Sequence changes in a minibinder against a pili assembly chaperone domain protein

The target was a pili assembly chaperone N-terminal domain-containing protein from Hyphomicrobiales.

Target sequence: MRSSLVAALGLMLVASGAHASSLRVSPVGLTVNPGAATSSIRVWNNDKSPLGVQVRVFRSRIVDGEEWLEPTTNVVASPPITKLAPGGENLVRIVRIAKTPVEEGERYRLLVDELPDPKRRKAGTINVLVRHSIPVRFESAQ

Starting binder sequence: MIKMFGKQPLILVVSPESFDGLFNENPLNSDVSEEERIKILKQAKKYLEENGVEAEYDEEENELKIKEKDIDKAKELMDQFVEEYRKQQ

Backbone model:
């Protein structure tokens, strides 16, 4: 029988959830005050192995009730890629470089990805990666 | 243009590279094509869905996305999928 659906042991899978979050990110939402050009997020590696991290910034739009992300040059992440030692952390700056005023409804999203690492591969296993998504708003003056 | 998988602050991503450990005794030697890896990824999607885990395939990124609530179950199911896949080879 497919007794693995005996999710009564789902409570035991809670301990396995700790492995799903080797990459940690804060904050989970970013609102940047008027007049501020820079804000930041922090990333941590909770794993025992080095971890590559990529931060991408996208313009976020709602089309027919669905969120879509498109490339943008208005906002950048610095550095866009970093490697974290075990237990390590780093700061990633989020900077709006567009010269135009912030528009009503102007929204962005950061995608913060674990990067694949050949040293993490184990023969006969699968290596899956986590992705954090962080909404970013810049408050307009006025 | 990337379609967001809902407003999920955290997801699990399975990519063609996720299967690198399956294909040879020398994991640095990648003889399996990207196209073959994508086919396996779509088989994995079917396996997840048959076992009650919603998985969305992103054609732009060639990856599976799994919601946060299902990450632990998806990892377990992916281990089972890999085991079954290896038995059929």
């Amino acid at each position: 029988m497919r007794s693995s659906l005996v999710a009564a042991l789902g409570l035991m899978l809670v301990a396995s959830g700790a492995h799903a979050s080797s990459l940690r990110v804060s904050p989970v939402g970013l609102t940047v005050n008027p007049g501020a050009a820079t804000s930041s997020i922090r990333v941590w590696n909770n794993d025992k192995s080095p971890l590559g991290v990529q931060v991408r910034v996208f313009r976020s739009r709602i089309v027919d009730g669905e969120e879509w992300l498109e490339p943008t040059t208005n906002v950048v992440a610095s550095p866009p890629i970093t490697k974290l030692a075990p237990g390590g952390e780093n700061l990633v700056r989020i900077v709006r470089i567009a010269k135009t005023p912030v528009e009503e409804g102007e929204r962005y999203r950061l995608l913060v990805d674990e990067l694949p690492d050949p040293k993490r591969r184990k023969a006969g296993t699968i290596n899956v990666l986590v992705r954090h998504s962080i909404p970013v708003r810049f408050e307009s003056a006025q | 243009m990337i379609k967001m998988f809902g407003k999920q602050p955290l997801i699990l991503v399975v990519s063609p590279e996720s299967f690198d450990g399956l294909f040879n005794e020398n994991p640095l030697n990648s003889d399996v094509s990207e196209e073959e890896r994508i086919k396996i990824l779509k088989q994995a999607k079917k396996y997840l869905e048959e076992n009650g885990v919603e998985a969305e395939y992103d054609e732009e990124e060639n990856e599976l996305k799994i919601k946060e609530k299902d990450i632990d179950k998806a990892k377990e199911l992916m281990d089972q999928f890999v085991e079954e896949y290896r038995k059929q080879q």

All structures, and the effect of every substitution, were computational predictions rather than measurements.

1. Changing Phe19 to Pro, in the binder's first helix, gave a far poorer predicted binder than the starting design, which served as the reference. The phenyl ring had rested against target Ile126, and the variant could not be placed reliably. Proline removes that ring and can distort a helix, so either effect may have contributed.

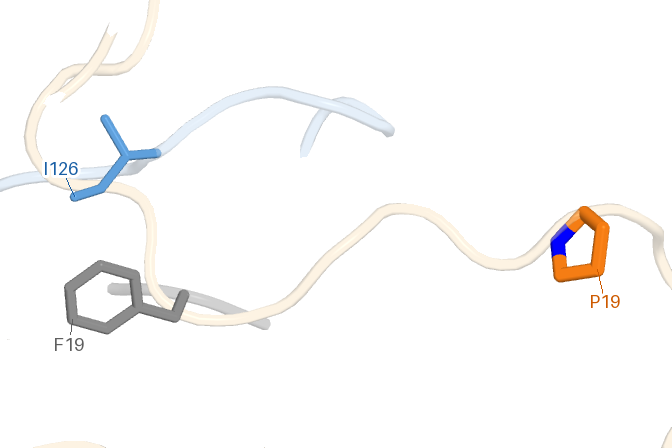
Phe19 to Pro, overlaid on the earlier pose, with the old side chain gray, the new one orange and target Ile126 blue. The close-ups each come from a single predicted structure, whose polar contacts are dashed; the discussion ignores those that don't recur across predictions.

2. Met4 to Lys in the N-terminal loop, with Ser18 to Leu in the first helix, underperformed severely in silico. Met4 had touched target Glu67, Leu69 and Arg109, while Ser18 had touched target Ile126 and hydrogen-bonded to the Asn127 backbone. Leucine lacks serine's hydroxyl, and lysine could repel Arg109, but no dependable pose emerged and the two effects could not be separated.

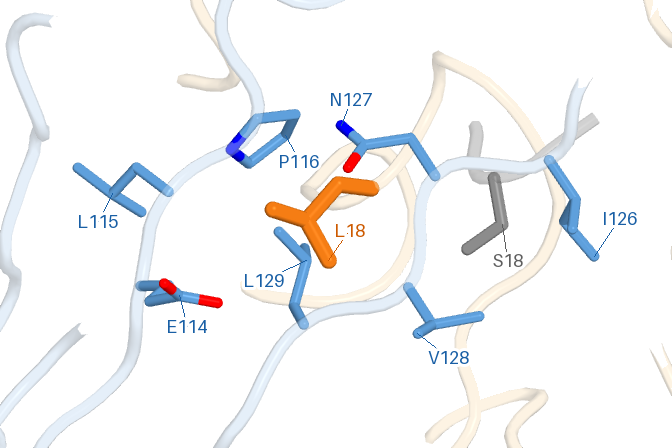
Ser18 to Leu, overlaid on the earlier pose, near target Pro116, Ile126 and Asn127.

3. Ser18 to Asp alone was predicted to bind far worse, leaving the binder's placement uncertain. A small hydroxyl probably suited the close approach to the target's Asn127 backbone better than a charged carboxylate, which cannot donate a hydrogen bond.

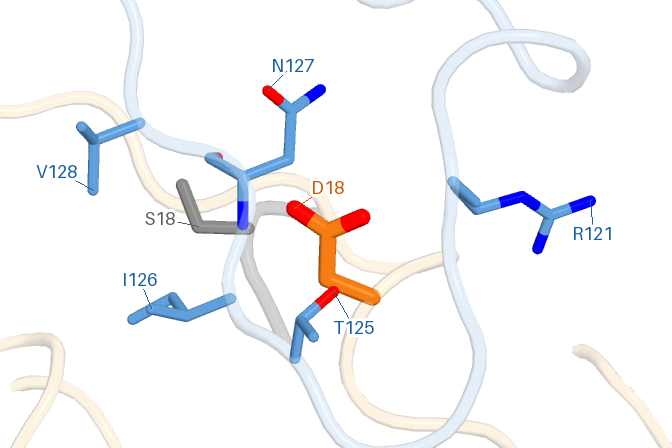
Ser18 to Asp, overlaid on the earlier pose, near target Thr125, Ile126 and Asn127.

4. Pro27 to Gln in a loop, with Ile71 to Leu in the third helix, was disfavored by the calculation. Position 27 had no consistent target contact in either form, and position 71 only grazed target Ala20. Binder Lys75 lost its contact with target Val128, suggesting an indirect effect of one or both substitutions.

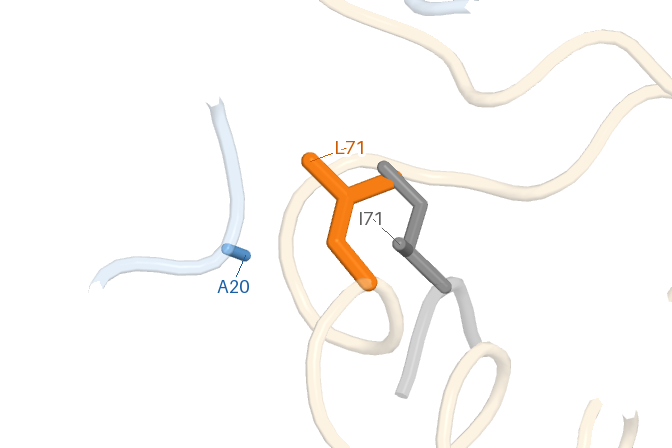
Ile71 to Leu beside target Ala20.

5. Ile11 to Asn in the first strand and Gly21 to Ser in the first helix were together expected to reduce affinity sharply. Ile11 had lain against target Arg131 and bonded to its backbone, and Gly21 had made a backbone hydrogen bond with target Gly124. The variant had no reliable pose. Asparagine's weak preference for strands or crowding by the new serine could each have been responsible.

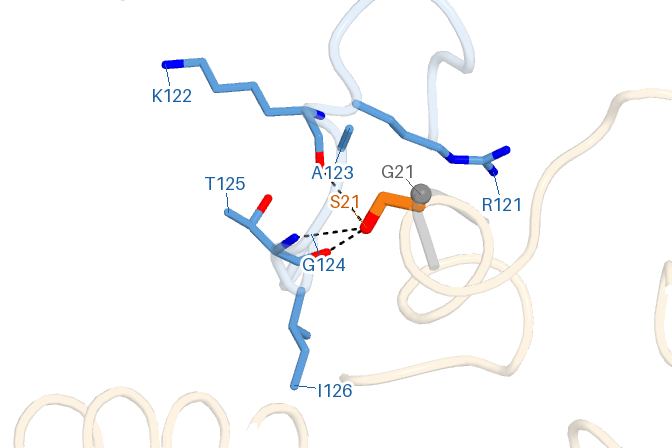
Gly21 to Ser beside the target loop from Arg121 to Ile126.

6. The variant combining Gln8 to Leu and Val13 to Tyr was a much poorer predicted binder. Loop residue Gln8 had only brushed target Ser133, whereas strand residue Val13 had paired with the backbone of target Leu129 and touched Arg131. Tyrosine's bulk was therefore the likelier cause, though no trustworthy pose was available to support this.

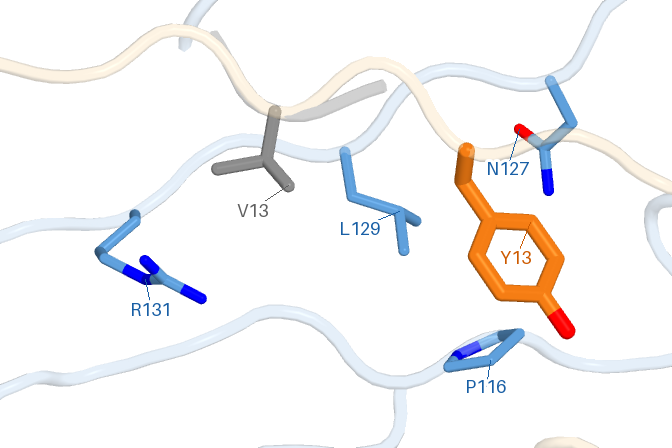
Val13 to Tyr, overlaid on the earlier pose, near target Leu129 and Arg131.

7. Leu10 to Asn, in the first strand, underperformed in silico. Leucine had nestled against target Val130 and His132, and the variant's position was uncertain. A short, polar amide probably covered those side chains less well.

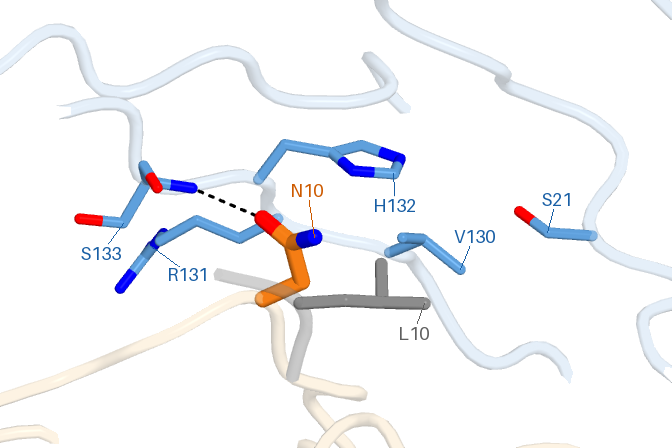
Leu10 to Asn near target Val130 and His132.

8. Leu10 to Lys was predicted to bind better, and this variant became the reference. Lysine touched target Val130 and His132 just as leucine had, so the contacts alone did not explain the gain. Unlike asparagine, it has a long hydrocarbon stem that could preserve packing while its charged tip reaches water.

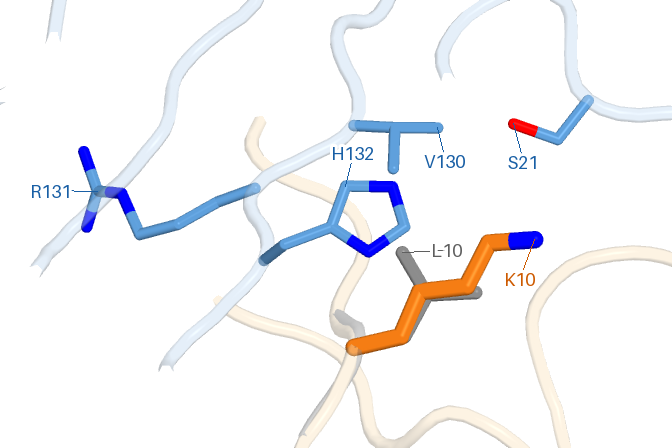
Leu10 to Lys near target Val130 and His132.

9. Met4 to Val, with Arg86 to Lys in the third helix, left predicted binding about the same, and neither was kept. Val4 retained the backbone bond to target Glu67 and the packing against Glu67 and Leu69, but no longer reached Arg109. Lys86 hydrogen-bonded to the backbone of target Gly124, which arginine had simply touched. The changes may have been individually neutral or may have offset each other.

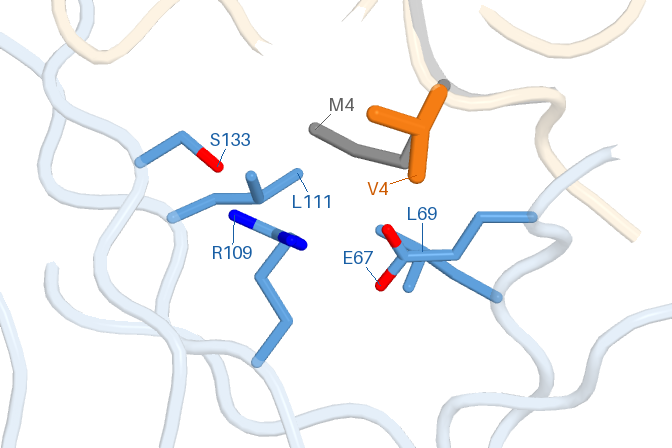
Met4 to Val near target Glu67, Leu69 and Arg109.

10. Val13 to Arg with Ser18 to Ile was strongly disfavored by the calculation and gave no dependable pose. Arginine would bring positive charge to where valine had touched target Arg131, and isoleucine would remove the hydroxyl beside target Asn127. Either could have disrupted the interface.

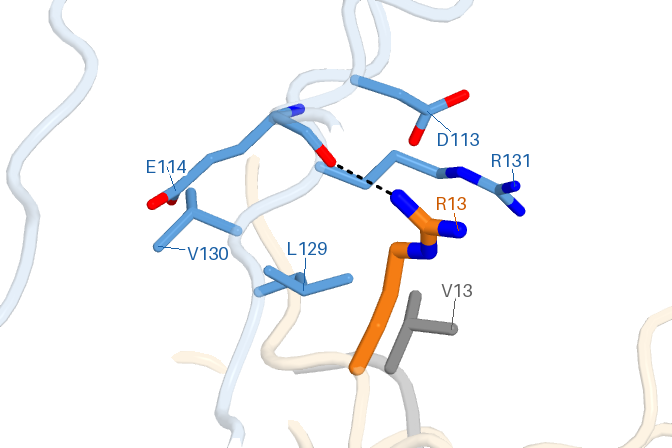
Val13 to Arg near target Leu129 and Arg131.

11. Pro27 to Gly made no appreciable difference in silico and was not carried forward. Neither residue contacted the target consistently, and the loop apparently tolerated the added flexibility.

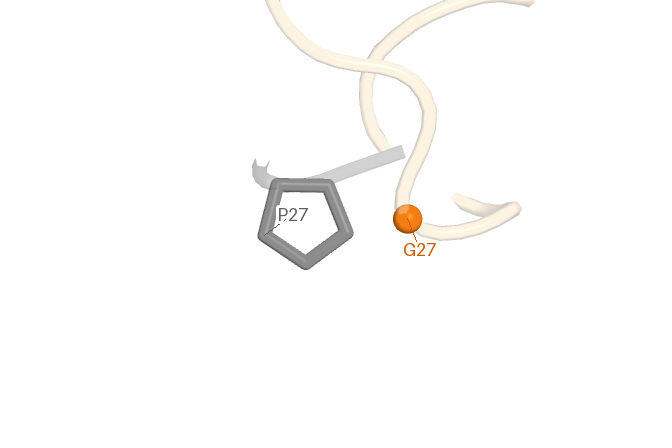
Pro27 to Gly, with no target residue near enough to be drawn.

12. With Lys10 to Gln and, in the third helix, Asp72 to Ser, the binder was predicted to bind worse. Gln10 still lay against target Val130 and His132, but Ser72 lost the hydrogen bond and packing that aspartate had made with target His19. That loss offered a plausible explanation, although removing lysine may also have mattered.

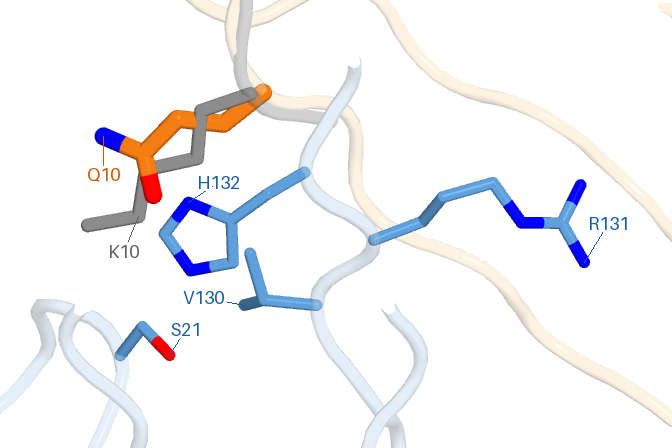
Lys10 to Gln near target Ser21, Val130 and His132.

13. Pairing Lys10 to Gln with Phe19 to Gly was expected to reduce affinity greatly, and the complex could not be modelled with confidence. Glycine, like proline earlier, removed the ring that had covered target Ile126 and is a poor helix former. This fitted a need for a large residue at position 19, though Gln10's share was unknown.

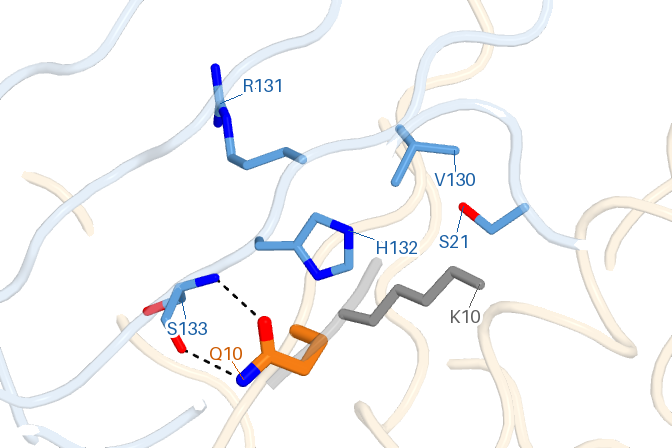
Lys10 to Gln near target Val130, His132 and Ser133.

14. Val14 to Ile in the first strand, with Ser15 to Lys in the following loop, outperformed the reference in silico, and both joined Lys10 in the new reference. Ile14 kept valine's contact with target Val128. Where serine had made no consistent contact, Lys15 lay against target Leu129, despite the like charge of nearby Arg131. Binder Val13 gained contact with target Leu129 and binder Leu22 with target Gly124, while binder Ser18 stopped touching target Ile126. Broader nonpolar coverage probably outweighed any repulsion, but neither substitution was tested alone.

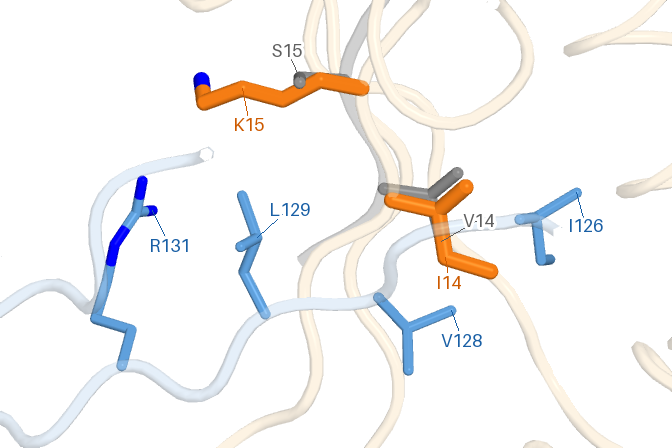
Val14 to Ile and Ser15 to Lys near target Val128, Leu129 and Arg131.

15. Lys15 to Val, with Glu63 to Gln in the third strand, produced a far poorer predicted binder with no reliable pose. Glu63 had formed a salt bridge with target Arg131, which neutral glutamine cannot do, and valine might not reach target Leu129 as lysine had. Either loss could have contributed.

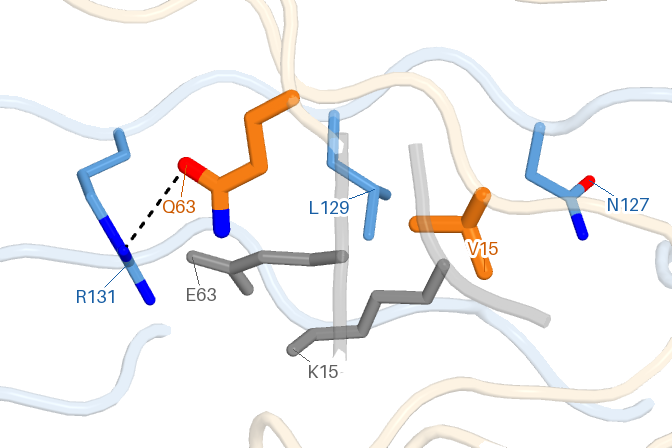
Lys15 to Val and Glu63 to Gln near target Asn127, Leu129 and Arg131.

16. Ile11 to Thr, with Val82 to Ala in the third helix, was favored by the calculation, and both were kept. Thr11 preserved the backbone bond to target Arg131 but gave up packing against it, and Ala82 still touched target Ile126. Binder Phe81 now reached Ile126 too, binder Leu22 met target Thr125, and binder Arg86 bonded to the target's Gly124 backbone, while a contact between binder Pro27 and target Arg121 disappeared. Threonine's branching may have maintained the strand while the smaller alanine let the helix settle closer, though their separate effects were unknown.

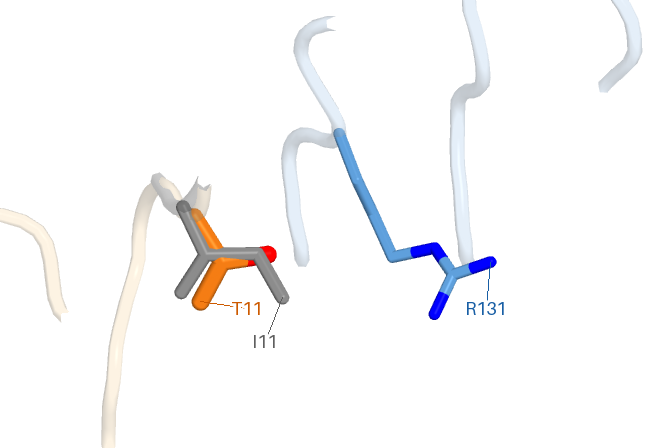
Ile11 to Thr beside target Arg131.

This last variant was the best overall and was predicted to bind far better than the starting design. It carried Leu10 to Lys, Ile11 to Thr, Val14 to Ile, Ser15 to Lys and Val82 to Ala.

Final binder sequence: MIKMFGKQPKTLVIKPESFDGLFNENPLNSDVSEEERIKILKQAKKYLEENGVEAEYDEEENELKIKEKDIDKAKELMDQFAEEYRKQQ

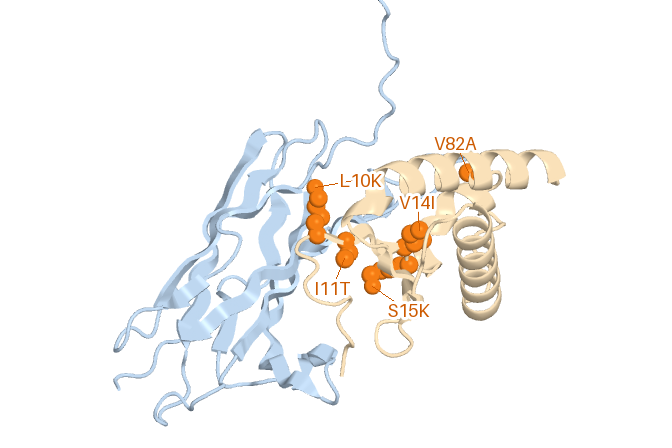
The final complex, with the target pale blue, the binder pale orange and the side chains that differ from the start as orange spheres.

The predictions favored a binder whose residues 9 to 13 paired with the target's backbone from Leu129 to Ser133. In and around this strand, they preferred lysine at position 10, beta-branched residues at 11, 13 and 14, and, together with Ile14, a lysine at 15 lying across target Leu129. The target loop from Gly124 to Val128 was best met by small Ser18 and Gly21 for hydrogen bonding, with nonpolar Phe19, Leu22, Met78, Phe81 and Ala82 surrounding target Ile126. The binder's first four residues covered the target strand from Glu66 to Glu70, and its acidic Glu61 and Glu63 paired with target Arg56 and Arg131.

The clearest changes to avoid, each disfavored alone, were asparagine at 10, aspartate at 18 and proline at 19. Paired substitutions also argued, less directly, against bulky residues at 13 or 18, glycine at 19, a side chain at 21, and loss of the acids at 63 and 72.